# Side chains at the interface of a nanobody and a DUF2622 protein

The target is a DUF2622 domain-containing protein from Enterobacteriaceae.

Target sequence: MTQFIARVEMYGANSEDYENLHECLQSVGYTRTITSDDGRRLKLPDATYFLNSSSIDQPETVATQVQQIAQSIRNSAVFVCRFDSWYGYLHDA

Starting nanobody sequence: QVQLVESGGGLVQPGGSLRLSCAASGFTVSSYFMIWVRQAPGKGPEWIAYILQNGSTFRDDSTKGRFTISRDNAKNTLYLQMTSLKPEDTALYYCARPFRGKGPFGYRGPGTQVTVSS

In silico complex, binder last:
Amino acid sequence: MTQFIARVEMYGANSEDYENLHECLQSVGYTRTITSDDGRRLKLPDATYFLNSSSIDQPETVATQVQQIAQSIRNSAVFVCRFDSWYGYLHDA
Amino acid sequence: QVQLVESGGGLVQPGGSLRLSCAASGFTVSSYFMIWVRQAPGKGPEWIAYILQNGSTFRDDSTKGRFTISRDNAKNTLYLQMTSLKPEDTALYYCARPFRGKGPFGYRGPGTQVTVSS
């Protein structure tokens, strides 16, 4: 399994546009939460999405997916990292 | 108005094949990412495969190698080619265009039933 974080900024977007983005990405397996080692479900910062994939292993594949989905709503910037470790000060979801 | 109508389902024996169709009206399928979703009795819906605007396709791991999404832009139609069908593939299959406020998978059709049984 390969883990990715995607951060999206949509230009000129309102809160409804970001809600659309969230629901669109959620429908294909992205979440706005990440699970800690002790099993706690934690909320990621705004417009930050997590994907755990067994078939995708390249960040450019995730970036293309996320950008294509976000562009159906608004012109967007997308940044994606593949990671093997993380740390955060996050609230429970 | 956005409308999606699925067809091609039916009763098929294990190991069989089916091709599902999703006719779209009210929008151009190539302008949006599109998803095939299934829902088995008593279970939540699950995405199977999706296709992006640029034509790239992605499949859920559990069906990798057996189900292929495609589209025909001239007919404004989405397809799901299903092979090596198993009893656990029995479900209602529908296509969707995700959109906020229209449920967990956005605009969807009524679905077409696939039943895999001897």
């Amino acid at each position: 399994m390969t883990q990715f974080i995607a951060r999206v900024e949509m230009y000129g977007a309102n809160s409804e546009d970001y809600e659309n983005l969230h629901e669109c990405l959620q429908s294909v397996g992205y979440t706005r939460t990440i699970t800690s080692d002790d099993g706690r479900r934690l909320k990621l910062p705004d417009a930050t999405y997590f994907l755990n994939s067994s078939s995708i292993d390249q960040p450019e594949t995730v970036a293309t997916q996320v950008q294509q989905i976000a562009q159906s709503i608004r012109n967007s910037a997308v940044f994606v990292c593949r990671f093997d470790s993380w740390y955060g000060y996050l609230h429970d979801a | 108005q956005v409308q999606l109508v699925e067809s091609g389902g039916g009763l098929v024996q294990p190991g069989g094949s089916l091709r599902l169709s999703c006719a779209a009206s009210g929008f151009t399928v190539s302008s949006y990412f599109m998803i095939w979703v299934r829902q088995a009795p008593g279970k939540g819906p699950e995405w199977i495969a999706y296709i992006l605007q640029n034509g790239s396709t992605f499949r859920d791991d559990s069906t990798k190698g057996r189900f292929t999404i495609s589209r025909d832009n001239a007919k404004n139609t989405l397809y799901l080619q299903m092979t090596s069908l198993k009893p656990e593939d029995t479900a209602l299959y529908y296509c969707a265009r995700p959109f906020r406020g229209k449920g967990p998978f956005g605009y969807r059709g009524p679905g077409t039933q696939v039943t895999v049984s001897s």

All structures and outcomes here are computed rather than measured, and each effect on binding is a judgment drawn from how a structure prediction model rates the interface.

## CDR2 and the target's helices

The first candidate makes the change L52T in the binder's CDR2 (numbering is sequential along each chain), and the modelled interface improves. Leu52 lies against target Gln65 and Gln68, whereas the smaller Thr52 meets target Ser72 in a shifted pose. Binder Ile35 now reaches target Ser27, and binder Trp47 hydrogen-bonds to the backbone of target Val28. Binder Tyr50 moves its hydrogen bond from target Gln65 to Gln68, while binder Gln53 gives up its packing on Gln68 and its bond to that residue's backbone. The shorter side chain probably lets the whole face settle differently. This candidate becomes the reference, the design on which further changes are made.

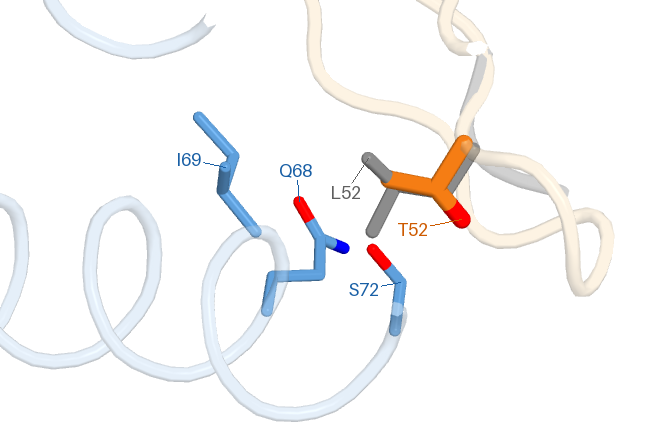
L52T near target Gln68, Ile69 and Ser72, with the old binder laid onto the new pose, the old side chain gray, the new one orange and target residues blue. In every panel, a dashed line is a polar contact in that particular model; the description keeps to bonds found in a majority of the models.

Y50T, also in CDR2, is strongly disfavored by the calculation. Tyr50 rests against target Val28, Gln65 and Ile69 and hydrogen-bonds to Gln68. Threonine keeps a hydroxyl but is probably too short to span these residues, and no reliable pose emerges.

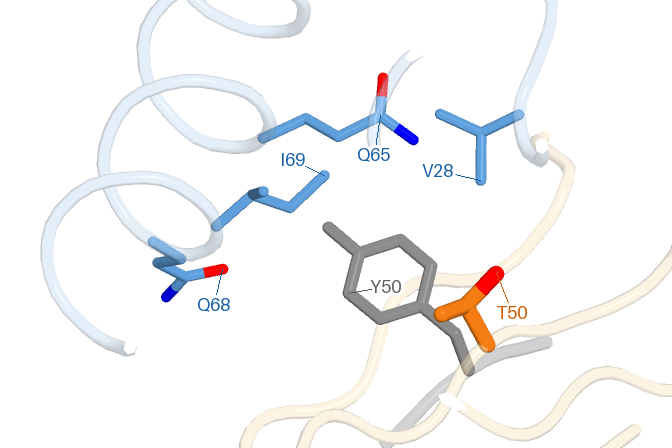
Y50T beside target Val28, Gln65, Gln68 and Ile69.

## Contacts across the three loops

With I35H in CDR1, the modelled interface deteriorates sharply. Ile35 sits against target Ser27, while the histidine variant cannot be placed with confidence. A polar ring may fit poorly in a space that suits an aliphatic side chain.

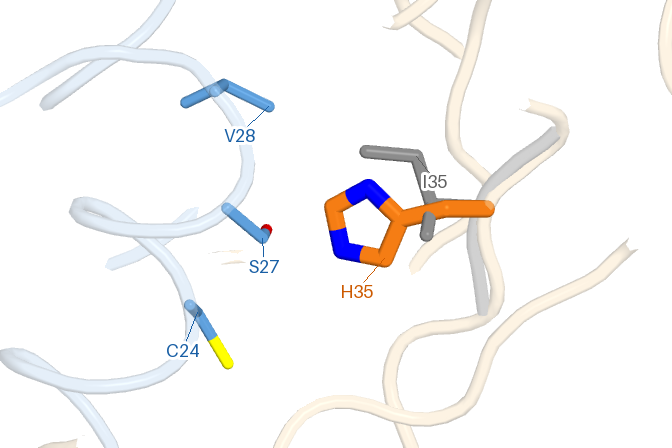
I35H laid onto the reference pose, with target Cys24, Ser27 and Val28.

The CDR2 change N54E is far inferior by the score. The neutral Asn54 packs against target Ser72, and glutamate brings both extra length and a negative charge. Either could be the difficulty, but there is no dependable pose to examine.

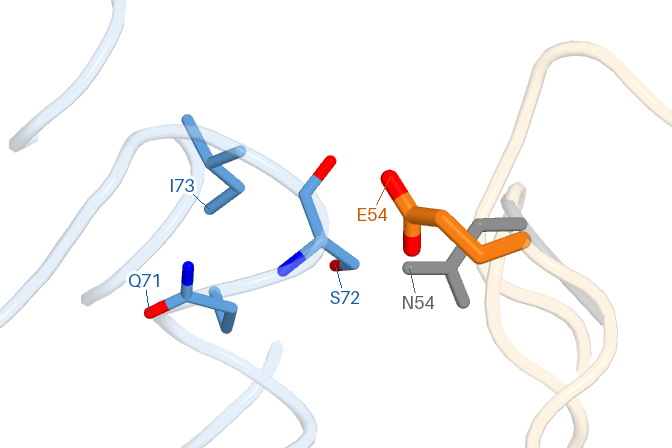
N54E on the reference pose, near target Gln71, Ser72 and Ile73.

The calculation heavily disfavors F33H in CDR1. Phe33 covers target Cys24 and Ile69, a nonpolar patch formed by two helical segments. Histidine is smaller and more polar, presumably a poor match for that patch, and the binder's placement becomes uncertain.

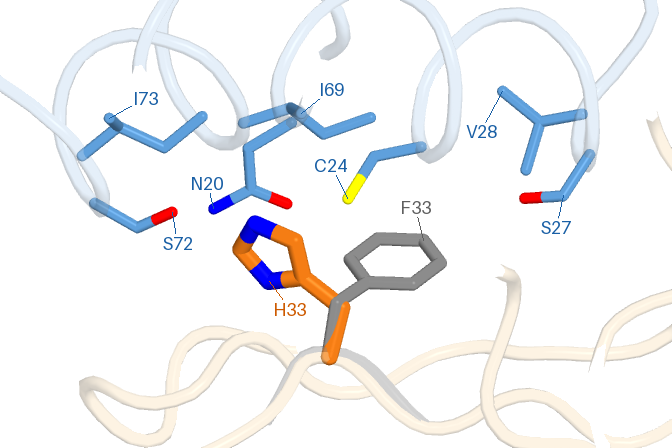
F33H on the reference pose, among target residues including Cys24, Val28 and Ile69.

In CDR3, F105I makes the modelled interface deteriorate greatly. Phe105 leans on target Ser27, and the variant yields no trustworthy pose. Isoleucine is hydrophobic too, so the reach or flat shape of the ring seems to matter.

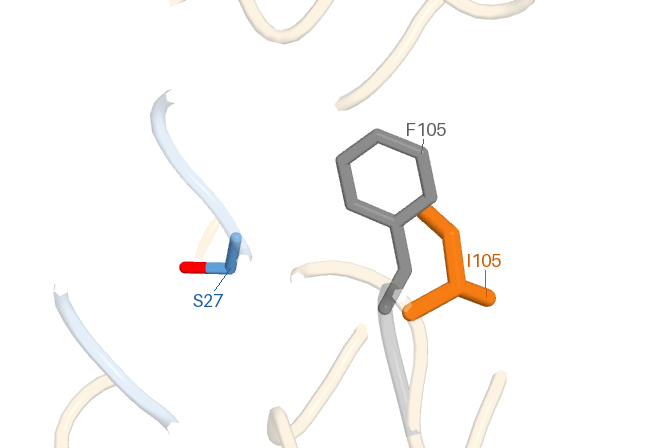
F105I overlaid on the reference pose, beside target Ser27.

S56R, in CDR2, is strongly disfavored. The small Ser56 fits against target Gln68, but with arginine the model finds no convincing arrangement. A long, charged side chain may crowd this close approach.

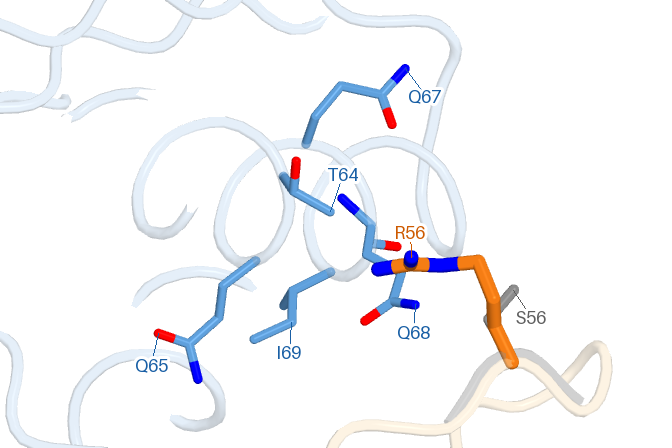
S56R on the reference pose, facing target residues including Thr64, Gln65 and Gln68.

Further along CDR2, F58I is inferior by the score. Ile58 still touches target Gln65 and Gln68, as Phe58 does, but the backbone of binder Thr57 loses its hydrogen bond to Gln68. The ring may help hold that backbone in position. A replacement can keep its own partners and still cost a neighbor a contact.

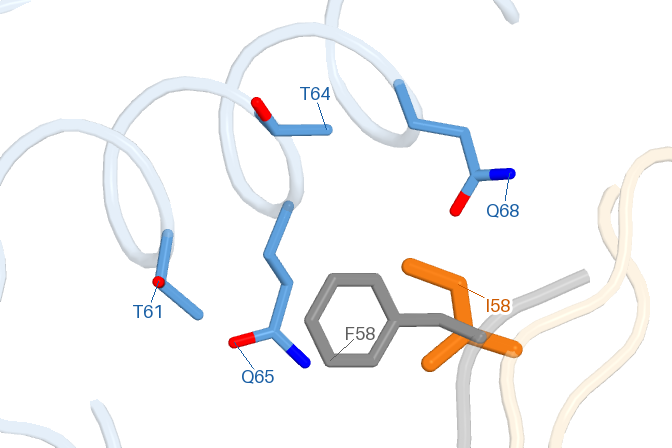
F58I with target Thr61, Thr64, Gln65 and Gln68.

## Position 33 in CDR1

With F33L, the modelled interface deteriorates severely. Leucine offers the nonpolar character that target Cys24 and Ile69 would seem to need, yet the complex is no longer predicted with confidence. Hydrophobicity alone appears insufficient here.

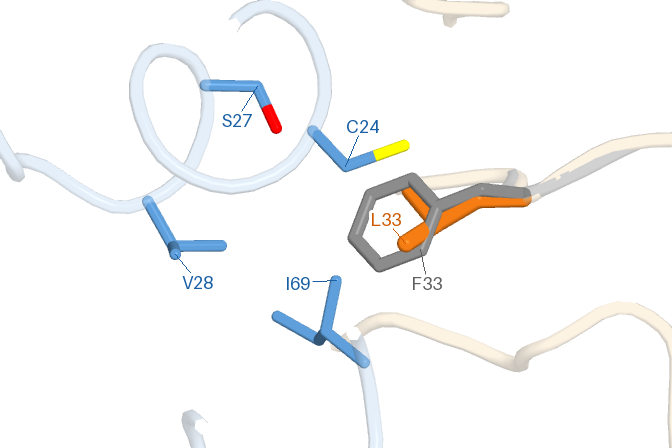
F33L laid onto the reference pose, with target Cys24, Ser27, Val28 and Ile69.

F33I is far inferior to the reference by the score. Isoleucine branches closer to the backbone than leucine, and it too gives no reliable pose. Together, the histidine, leucine and isoleucine variants suggest that covering target Cys24 and Ile69 takes a surface both broad and nonpolar.

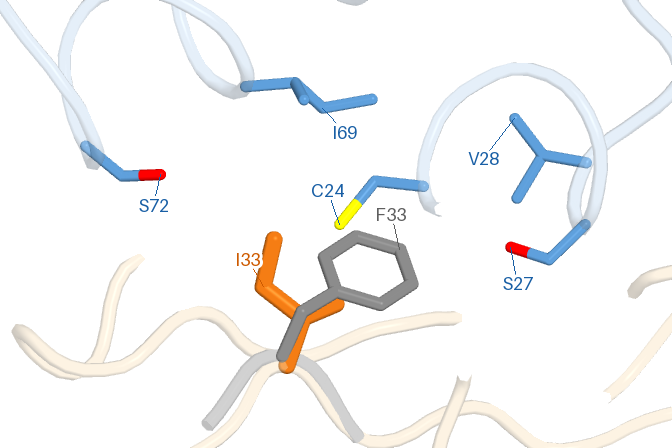
F33I near target Cys24, Ser27, Val28, Ile69 and Ser72.

## Positions 50 and 52 in CDR2, and 99 in CDR3

The calculation strongly disfavors T52D. Thr52 lies against target Ser72, whereas the aspartate variant has no settled placement. The two side chains are similar in size, so the likely cost is burying a charge or losing threonine's methyl group.

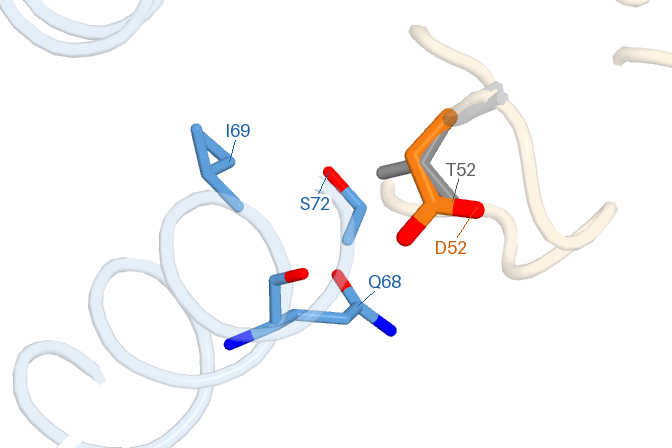
T52D on the reference pose, near target Gln68, Ile69 and Ser72.

Y50H causes a large deterioration of the modelled interface. Histidine retains a ring and can form hydrogen bonds, but the predicted pose is unreliable. It probably cannot reach target Gln68 while also covering Val28, Gln65 and Ile69 as tyrosine does.

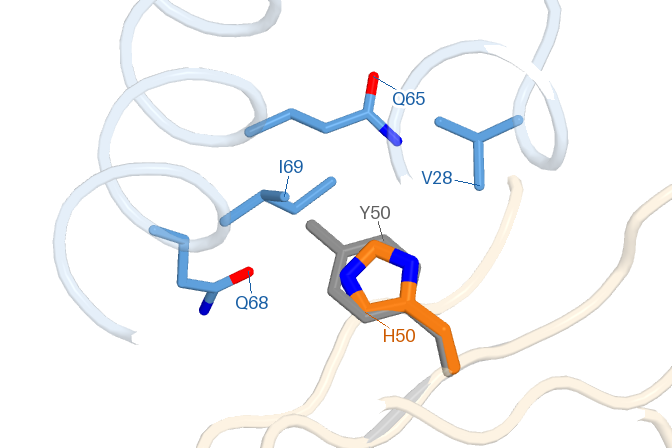
Y50H overlaid on the reference pose, with target Val28, Gln65, Gln68 and Ile69.

F99A, in CDR3, is favored by the calculation. Although Phe99 contacts target Asn20 in the starting design, in the reference it only grazes target Glu23, and Ala99 does the same. The contacts do not explain the gain, though shedding a bulky hydrophobic group with little to rest on may help. This candidate, carrying L52T and F99A, becomes the reference.

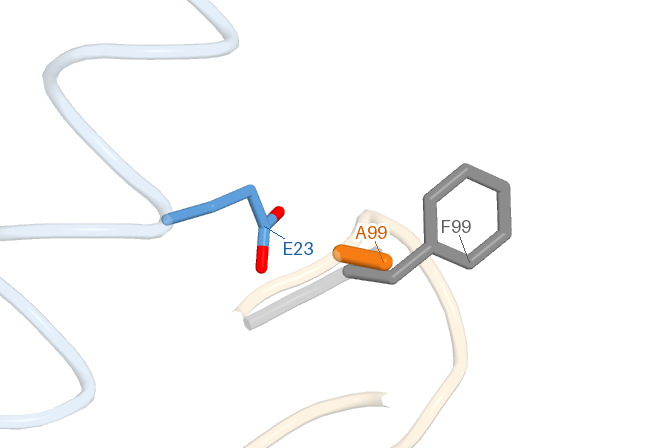
F99A beside target Glu23.

Y50V is far inferior to this new reference by the score. Of tyrosine's packing on target Val28, Gln65 and Ile69 and its hydrogen bond to Gln68, only a faint touch on Val28 remains. Target Gln68 also loses its contact with binder Ser56 and its bond to the backbone of binder Thr57. Tyr50 therefore seems to help seat the rest of CDR2.

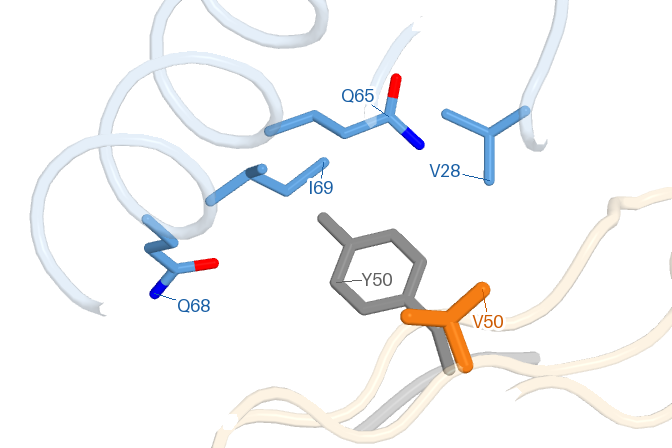
Y50V with target Val28, Gln65, Gln68 and Ile69.

A99S leaves the modelled interface essentially unchanged. Serine, like alanine, just brushes target Glu23, and its hydroxyl brings no evident benefit. The reference keeps Ala99.

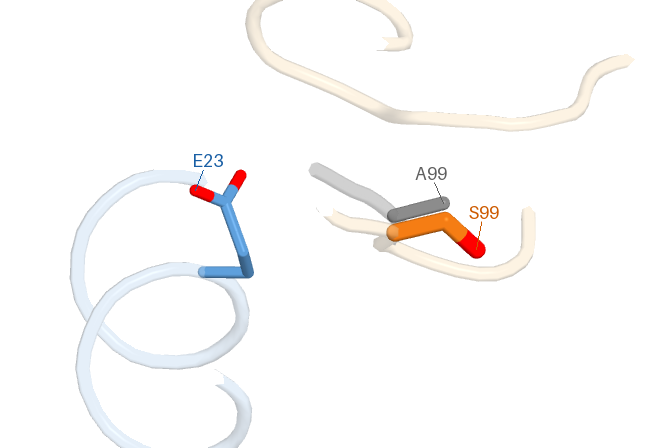
A99S next to target Glu23.

With T52N, the modelled interface deteriorates steeply, and no credible pose remains. Asparagine is neutral, so charge alone cannot account for the results at this position. Since threonine outranks leucine, aspartate and asparagine, its compact shape, branched next to the backbone, may be what suits the space by target Ser72.

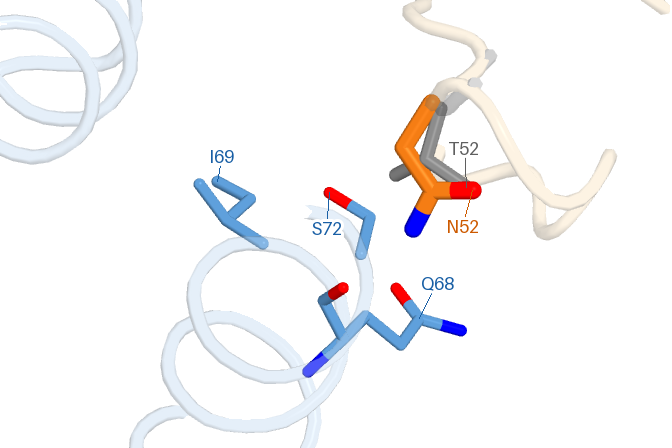
T52N laid onto the reference pose, near target Gln68, Ile69 and Ser72.

The calculation disfavors A99N. Asn99 stays in marginal contact with target Glu23, but its neighbors respond: binder Arg100 gains a backbone hydrogen bond to Glu23, and binder Pro98 loses its packing on target Cys24. The new bond apparently does not repay the lost packing.

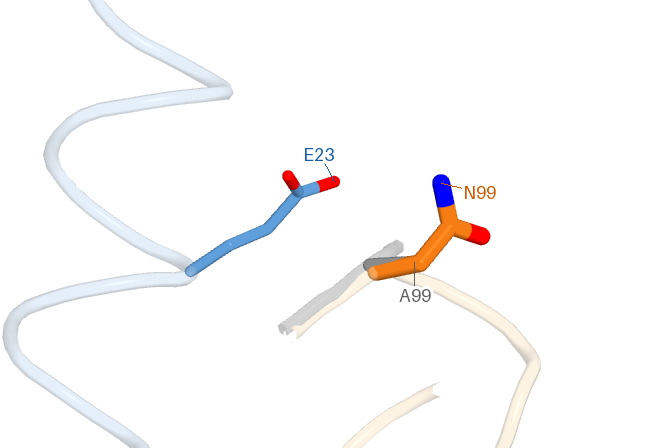
A99N beside target Glu23.

Y50Q is greatly inferior by the score. Glutamine could in principle hydrogen-bond to target Gln68, but it lacks the ring that tyrosine lays against Val28, Gln65 and Ile69, and the binder cannot be positioned reliably. A flexible polar group seems no substitute for that ring.

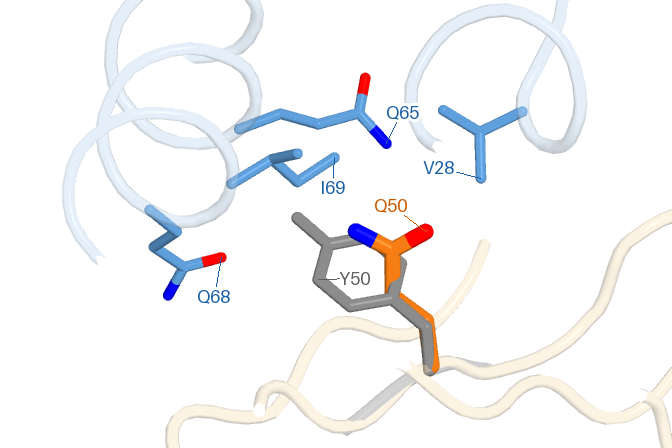
Y50Q on the reference pose, with target Val28, Gln65, Gln68 and Ile69.

## The whole interface

The best design of the series combines L52T and F99A. It is far superior to the start by the score, and its interface is predicted with confidence.

Final nanobody sequence: QVQLVESGGGLVQPGGSLRLSCAASGFTVSSYFMIWVRQAPGKGPEWIAYITQNGSTFRDDSTKGRFTISRDNAKNTLYLQMTSLKPEDTALYYCARPARGKGPFGYRGPGTQVTVSS

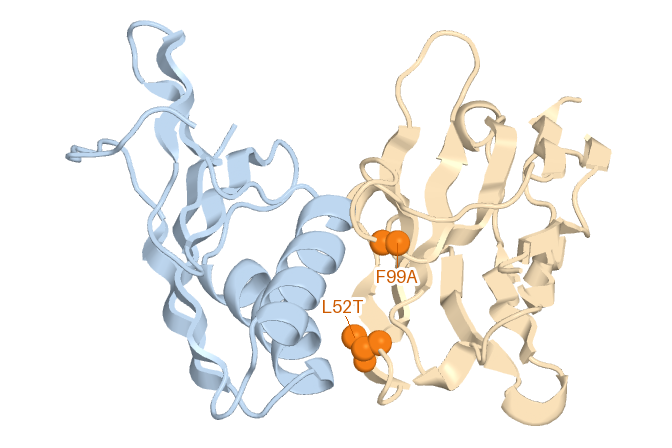
The final complex, with the target pale blue, the binder pale orange and the side chains changed by L52T and F99A as orange spheres.

The predictions favor a binder that sets aromatic rings against the target's helical face around Cys24, Val28 and Ile69. Binder position 33 calls for phenylalanine's broad nonpolar surface, and position 50 for tyrosine, which combines packing with a hydrogen bond to target Gln68. Binder Phe58, on target Gln65, and Phe105, on target Ser27, are both preferred to isoleucine, while binder Ile35 is preferred to histidine. Binder Trp47, Gln53, Thr57, Pro98 and Arg100 also make contacts, but no candidate tests them.

Near target Gln68 and Ser72, the predictions favor compact, neutral binder residues: Thr52, Asn54 and Ser56. At binder position 99, alanine or serine is enough, and phenylalanine and asparagine do less well. For predicted binding, the changes to avoid are smaller or aliphatic replacements for the contacting rings, longer charged side chains at 54 and 56, and leucine, aspartate or asparagine at 52.